Researcher: The target is a polyhydroxyalkanoic acid system family protein from Derxia: MASISITRNHQLGLEGARRVSQKVVDKLAEKFGLSSGGWQGNSLAFYRPGVDGKVQISDSRVEVTIELGFMFAGFAGAIEQQLAASIDKAIAAG

The starting minibinder is: SIREAYRELRRVARRLRGNREGRELLRYQYRDFREMLRRNPGEEEALARAFIDALRFLERLFD

A model of the two together, with the target as the first chain:
């Protein structure tokens, strides 16, 4: 089992964070064949067999957590690197 | 099947030729797959499917 946790501060406000988070999840879903569960309040789940993720937002923070199943555990570092870059890019673009 | 898993391994290895990080992860993934097969007799089909899925994910990760 492996876990990824990324937290970023932002100045976008809650709805800005929602927009940015949706764009990040959409890109991940397209690249990796993920599904998303729609927003439950300020939380957005995304998943596929062996990958379980969630974005949690506030008016000043975005937090992304991913749990990787055993067969995916070795990929954690590479996934985190790409996810961090995607989040940083999306926040900067606002 | 195990046969499909090794076929997929060869395909993904070709796709990652020249990608050092991708090839290292592929080697570790294959080693882990073999260990899982050894430790879990009777689960070969489920392990093969999971391995194929992981290989395709790895391919996309470095695509």
């Amino acid at each position: 089992m492996a876990s990824i946790s990324i937290t970023r501060n932002h100045q976008l406000g809650l709805e800005g964070a929602r927009r940015v988070s949706q764009k990040v999840v959409d890109k991940l879903a397209e690249k990796f064949g993920l599904s998303s569960g729609g927003w439950q309040g300020n939380s957005l789940a995304f998943y596929r067999p062996g990958v379980d993720g969630k974005v949690q937002i506030s008016d000043s923070r975005v937090e992304v957590t991913i749990e990787l199943g055993f067969m995916f555990a070795g990929f954690a570092g590479a996934i985190e690197q790409q996810l961090a870059a995607s989040i940083d890019k999306a926040i900067a673009a606002g | 099947s195990i046969r499909e898993a090794y076929r997929e391994l060869r395909r993904v290895a070709r796709r990652l030729r020249g990608n050092r990080e991708g090839r290292e992860l592929l080697r570790y993934q294959y080693r882990d797959f073999r260990e899982m097969l050894r430790r879990n007799p009777g689960e070969e089909e489920a392990l093969a499917r999971a391995f194929i899925d992981a290989l395709r994910f790895l391919e996309r990760l470095f695509d």

Modeller: All structures and binding outcomes here are computed predictions, not measurements.

Researcher: Do A54W and R60Y together improve recognition of the target?

Modeller: No, predicted recognition worsens sharply, so we keep the starting design. Binder Ala54 sits against target Met71 and Phe75, while Arg60 touches target Phe32 and hydrogen-bonds to Lys31's backbone. The variant has no reliable placement; tryptophan may be too bulky.

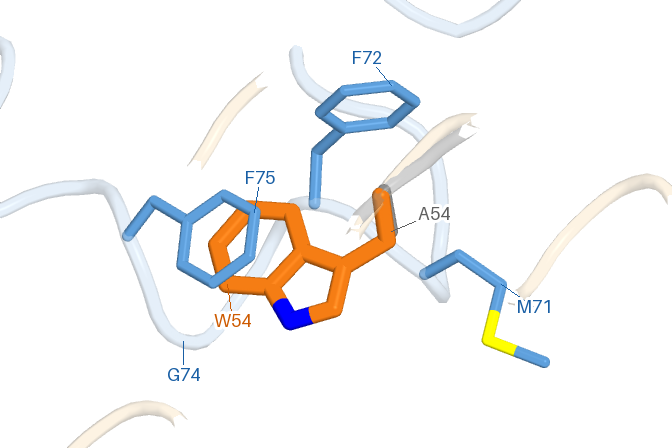
A54W overlaid on the earlier pose near target Met71 and Phe75, with the old side chain gray, the new orange and target residues blue. Dashes in these pictures mark polar contacts in a single prediction; the text goes by what most predictions agree on, which may be fewer bonds.

Researcher: Would ordering L47V with A54I give me a better binder?

Modeller: No, a much worse one is predicted. Ile54 still meets target Met71 and Phe75, but Val47 loses leucine's faint Met71 contact. Binder Leu25 gains target Phe75 and Met36 loses Phe70, suggesting that the packing shifts.

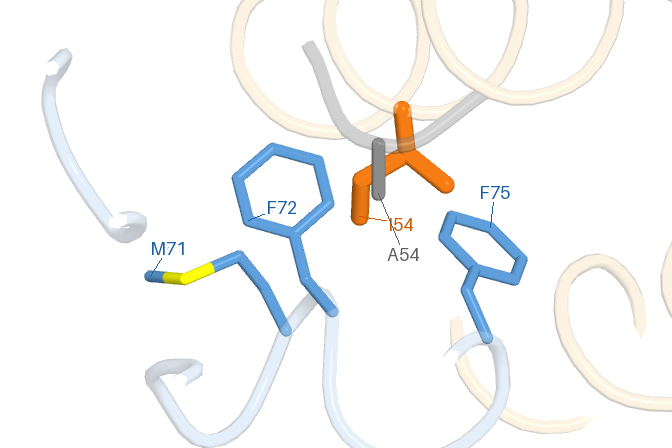
A54I beside target Met71, Phe72 and Phe75.

Researcher: Categorise A50L with R60Y: affinity-enhancing, affinity-reducing or affinity-neutral.

Modeller: Strongly affinity-reducing in the prediction. Binder Ala50 originally touches target Met71, but this variant cannot be placed reliably. R60Y recurs from the first step, so losing arginine's hydrogen bond may contribute.

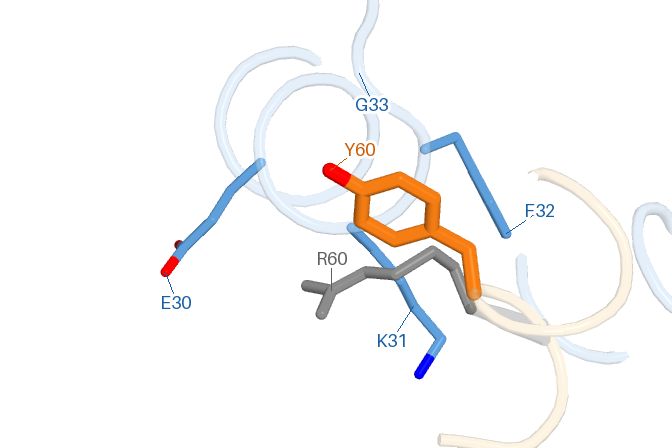
R60Y beside target Lys31 and Phe32.

Researcher: Do A54M and F57Y improve recognition?

Modeller: No, predicted recognition falls steeply, and the binding geometry is uncertain. Binder Phe57 nestles among target Phe32, Arg48, Phe72, Phe75 and Ile79. This mostly oily pocket may suit neither an added hydroxyl nor a longer neighbour at 54.

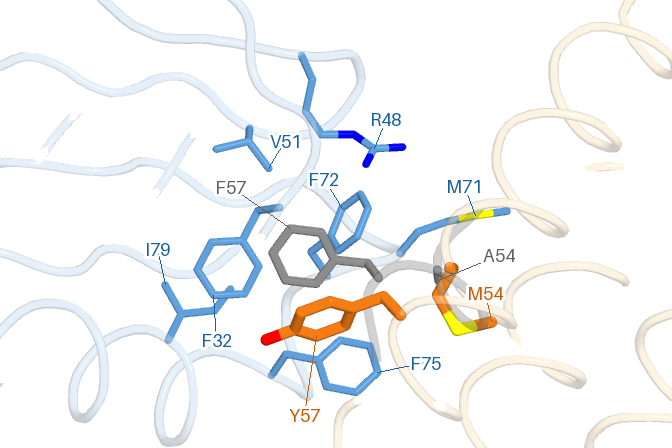
F57Y and A54M near target Phe32, Met71, Phe72 and Phe75.

Researcher: Would E21D with L58N be a better binder to order?

Modeller: No, it is predicted to be far worse, with no dependable arrangement. Binder Glu21 only grazes target Ala78 and Gln81, whereas Leu58 covers target Phe75. Polar asparagine is plausibly a poor partner for that ring.

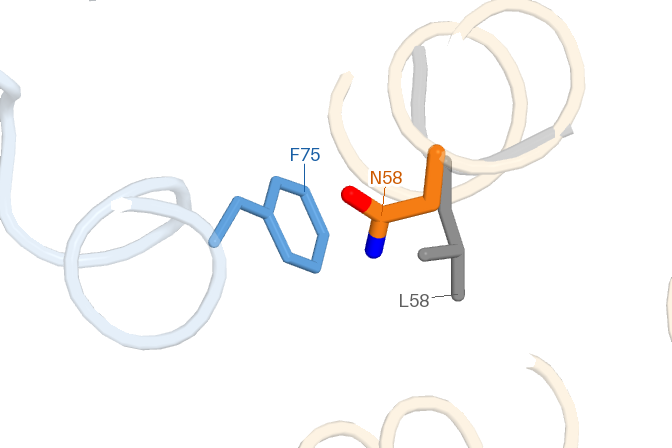
L58N overlaid on the earlier pose beside target Phe75.

Researcher: How would you categorise F51L, D53T and R60Q together?

Modeller: As heavily affinity-reducing in the model, which finds no convincing complex. Binder Phe51 only brushes target Met71, but Asp53 forms a salt bridge with target Arg48 that threonine cannot make. Glutamine also shortens the reach toward target Lys31.

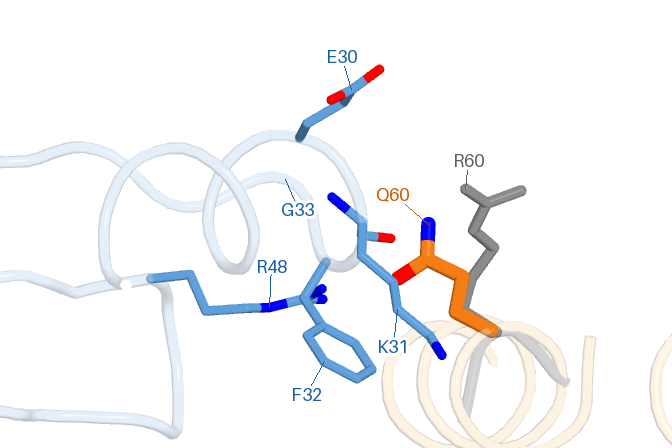
R60Q overlaid on the earlier pose near target Lys31, Phe32 and Arg48.

Researcher: Does combining Q29M, D53M and F57L improve recognition?

Modeller: No, predicted recognition is far poorer, and the placement is unreliable. The mutations remove the binder's amide that bonds to target Met71's backbone, its charge facing Arg48 and its pocket-filling ring. Their effects cannot be separated.

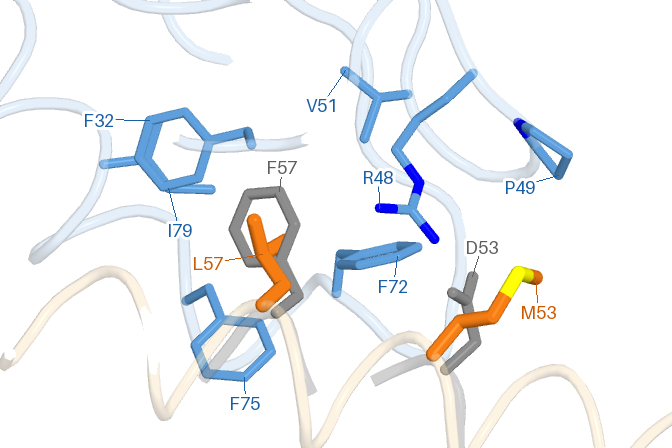
F57L and D53M near target Phe32, Arg48 and Phe72.

Researcher: Would ordering F57R with L58Y get me a better binder?

Modeller: No, expect a much worse one, with no trustworthy pose. Arginine would bring positive charge into the hydrophobic pocket beside target Arg48, and tyrosine might crowd target Phe75 where leucine fits.

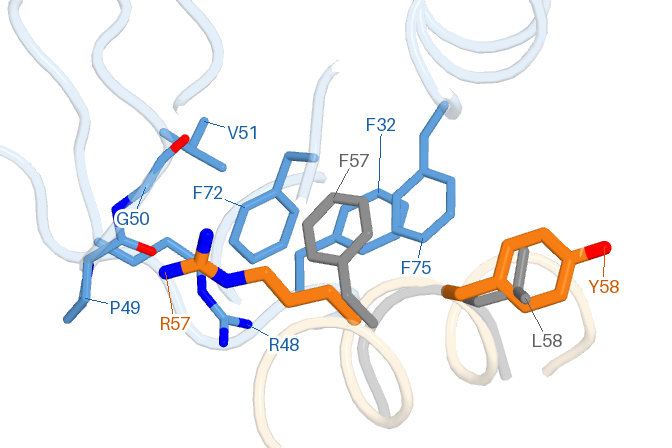
F57R and L58Y overlaid on the earlier pose near target Phe32, Arg48 and Phe75.

Researcher: Categorise F57I with R60Q.

Modeller: Strongly affinity-reducing, by prediction, with the complex left uncertain. Both original binder residues lean on target Phe32. Isoleucine stays hydrophobic but lacks a flat ring, so shape may matter here too.

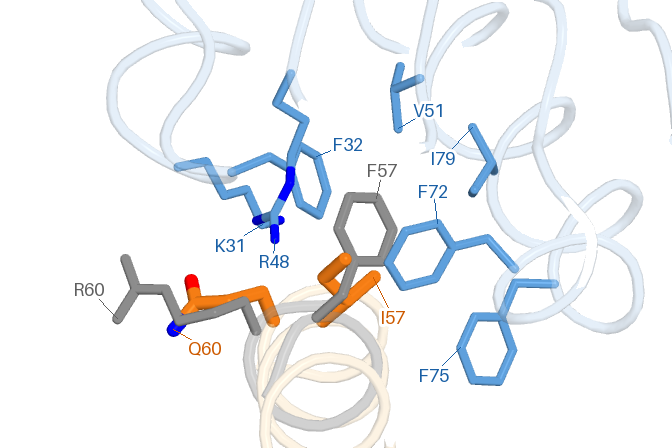
F57I and R60Q near target Lys31, Phe32 and Phe72.

Researcher: Do E21L, L25V and A54G improve recognition?

Modeller: No, modelled recognition drops greatly, and no clear pose emerges. Binder Glu21 and Leu25 merely skim the target around Ala78. Glycine removes the methyl facing target Met71 and Phe75, and may loosen the binder's third helix.

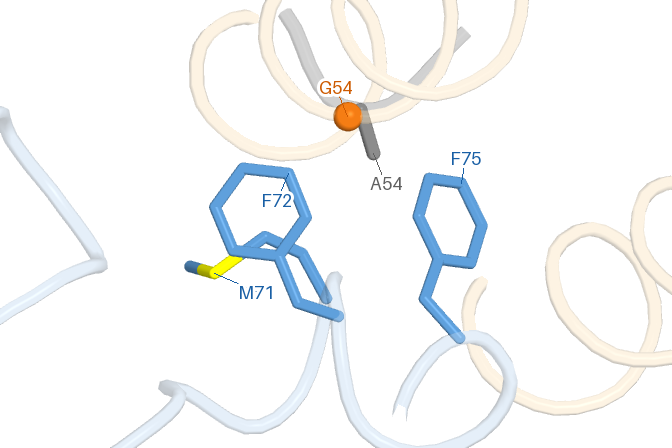
A54G beside target Met71, Phe72 and Phe75.

Researcher: Would ordering Y6E with Q29A give me a better binder?

Modeller: Yes, a better one is predicted, and it replaces the start as the best design so far. Binder position 6 makes no lasting target contact either way. Ala29 gives up the hydrogen bond to target Met71 but still touches Phe75. Binder Leu25 now rests on Phe75, and Phe33 and Phe51 on Met71, so the smaller residue may let the second helix settle closer.

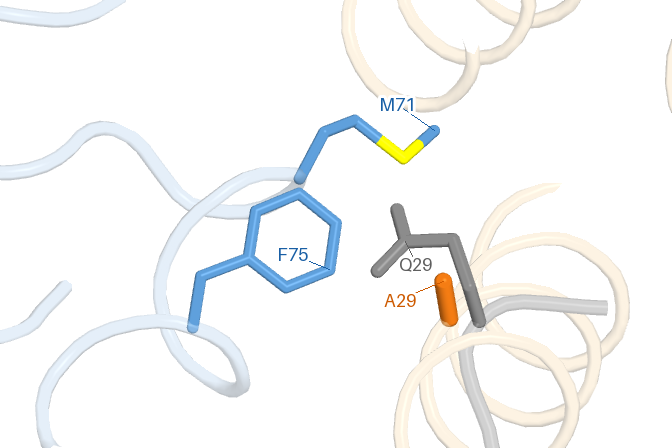
Q29A beside target Met71 and Phe75.

Researcher: Against that design, categorise A29E with R60H.

Modeller: Predicted affinity-reducing, so both are dropped. Glu29 still touches target Phe75 and His60 still touches Phe32, but binder Leu25 and Phe33 lose their new contacts. That fits a preference for something small at 29, although histidine may share responsibility.

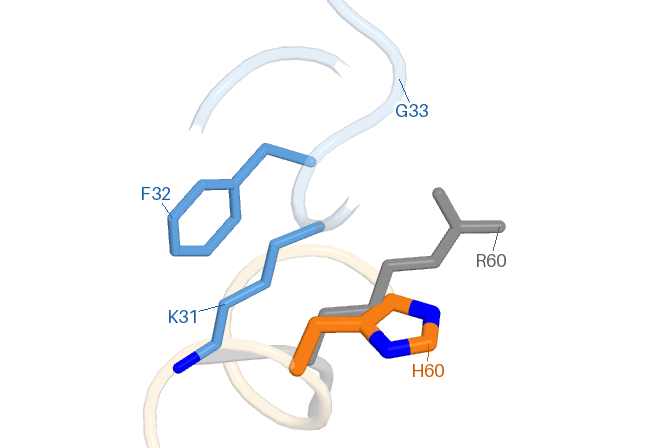
R60H beside target Lys31 and Phe32.

Researcher: Do M36Y, F57L and L58K improve recognition?

Modeller: No, computed recognition is far worse, with no credible placement. The original binder residues cover target Phe70, the aromatic pocket and Phe75, respectively. Shrinking Phe57 while putting a charge beside it probably undermines the hydrophobic core.

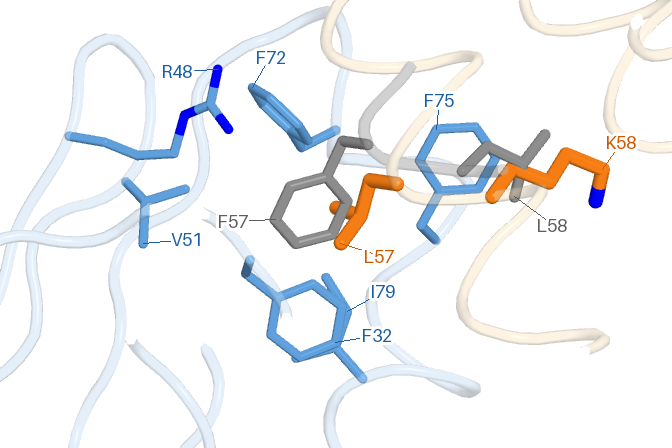
F57L and L58K near target Phe32, Phe72 and Phe75.

Researcher: Would a design with E44A, L47A and A50Q be a better order?

Modeller: Yes, it is predicted to bind better and becomes the best design so far. Binder position 44 has no persistent target contact. Ala47 largely withdraws from target Met71, Gln50 keeps contact with it, and binder Asp32 and Met36 now reach it. Repacking around that methionine may explain the gain, though no mutation is isolated.

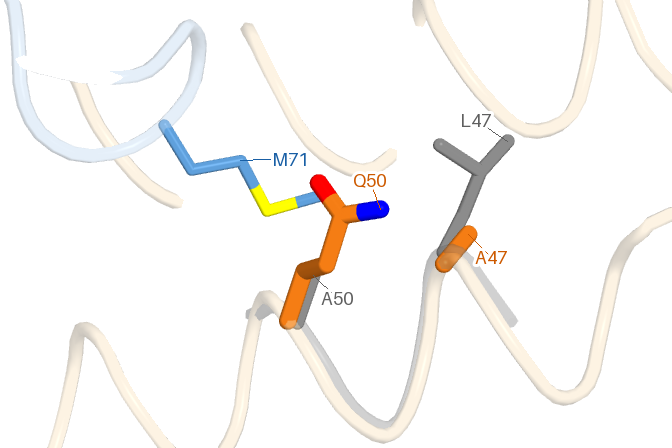
L47A and A50Q beside target Met71.

Researcher: Categorise L58Y, R60F and L61F together.

Modeller: Severely affinity-reducing in the prediction, without a dependable pose. Binder Leu61 fits among target Phe32, Ala78, Ile79 and Gln82, its backbone hydrogen-bonding to Gln82. The added rings may overcrowd this end, and Phe60 lacks arginine's hydrogen-bonding side chain.

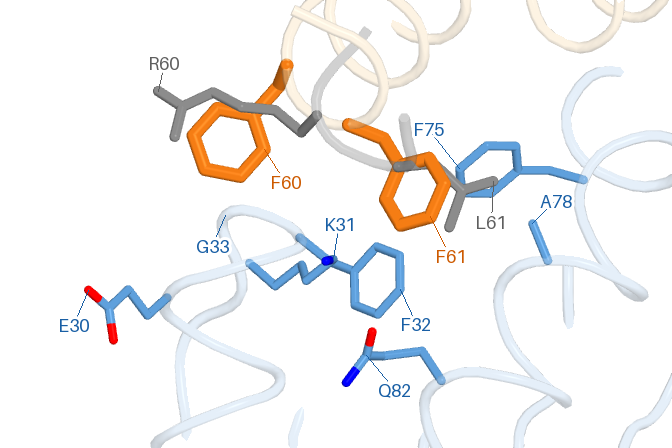
L61F and R60F near target Lys31, Phe32, Ala78 and Gln82.

Researcher: Do M36V and A47W improve recognition?

Modeller: Yes, predicted recognition improves, making this the best design so far. Where alanine hardly reached target Met71, Trp47 spans both Phe70 and Met71. Val36 keeps Phe70 but releases Met71, perhaps making room for the indole. The gain comes despite binder Asp32 losing Met71 and Phe57 losing Phe75.

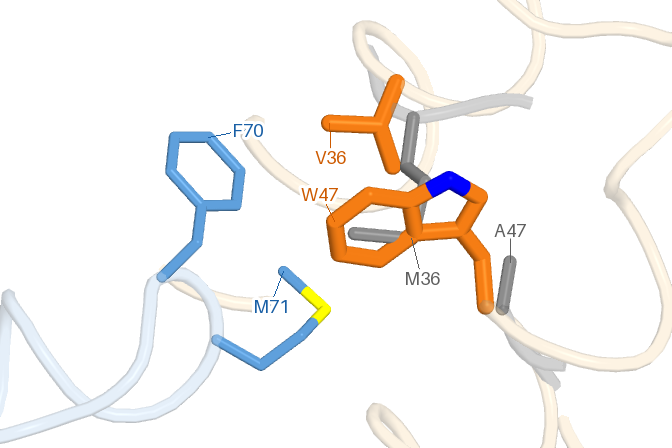
M36V and A47W beside target Phe70 and Met71.

Researcher: Would ordering E21A with A54M give me something better still?

Modeller: No, the prediction is much worse. Ala21 loses a faint contact with target Ala78. Met54 touches target Met71, Phe72 and Phe75 just as alanine does, but binder Gln50 comes off Met71. The longer side chain may wedge the surfaces apart.

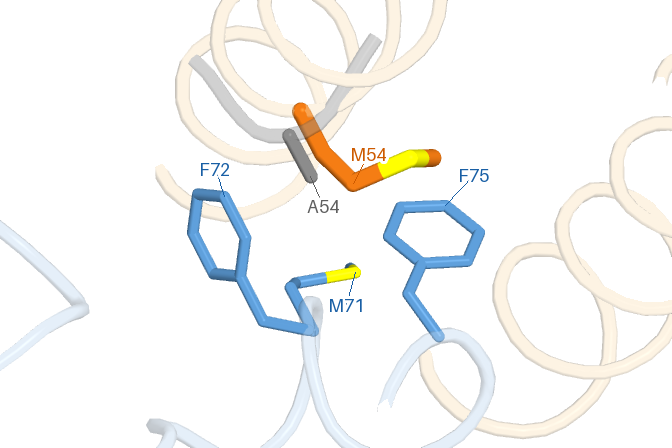
A54M beside target Met71, Phe72 and Phe75.

Researcher: Categorise R39Y with F62M.

Modeller: Roughly affinity-neutral as modelled, so neither is kept. Binder position 39 holds no regular target contact, and either residue at 62 only grazes target Ala78. Binder Phe57 regains target Phe75 without evident benefit.

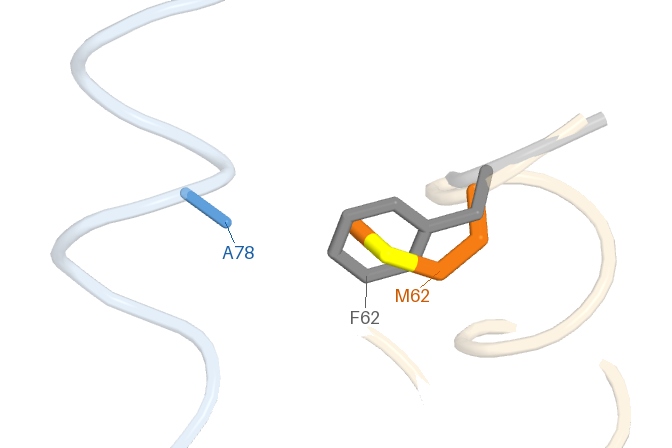
F62M beside target Ala78.

Researcher: Do F33L and W47Y improve recognition?

Modeller: No, predicted recognition worsens. Leu33 meets target Met71 more fully than phenylalanine does, but Tyr47 keeps only Met71 and loses Phe70. The smaller ring probably cannot span both.

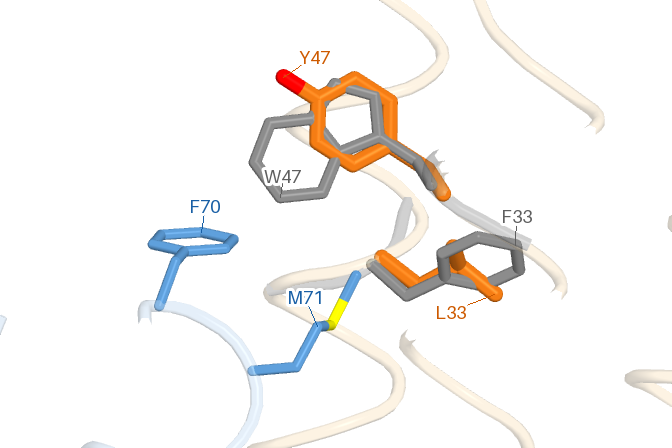
W47Y and F33L beside target Phe70 and Met71.

Researcher: Which design is best overall, and what does this target want?

Modeller: The design carrying Y6E, Q29A, M36V, E44A, L47W and A50Q, which has a confidently modelled interface and is predicted to bind far better than the start: SIREAERELRRVARRLRGNREGRELLRYAYRDFREVLRRNPGEAEAWARQFIDALRFLERLFD

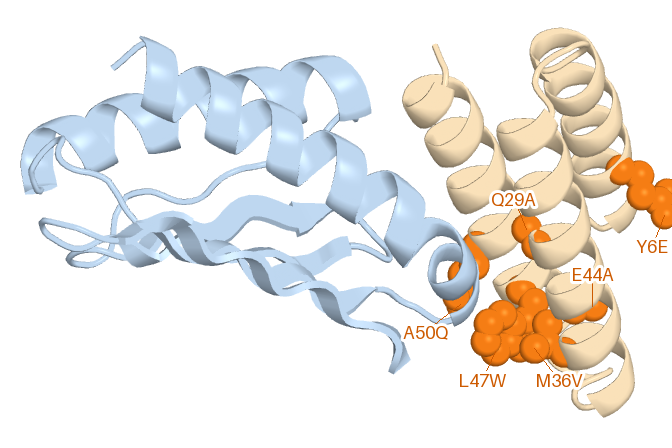
The final complex, with the target pale blue, the binder pale orange and side chains that differ from the start as orange spheres.

Modeller: The predictions favor close, mostly hydrophobic packing. On the binder, they favor Phe57 in the pocket around target Phe32, Phe72 and Ile79, with Leu61 and Arg60 alongside. Target Phe75 suits leucines at binder positions 25 and 58 and alanines at 29 and 54. Target Phe70 and Met71 suit a broad ring, Trp47, supported by binder Val36, Gln50 and Phe51.

They disfavor bulk or glycine at binder position 54, replacing Phe57 or Arg60, and polar or larger residues at 58. Every step combines mutations, so these individual preferences remain inferences.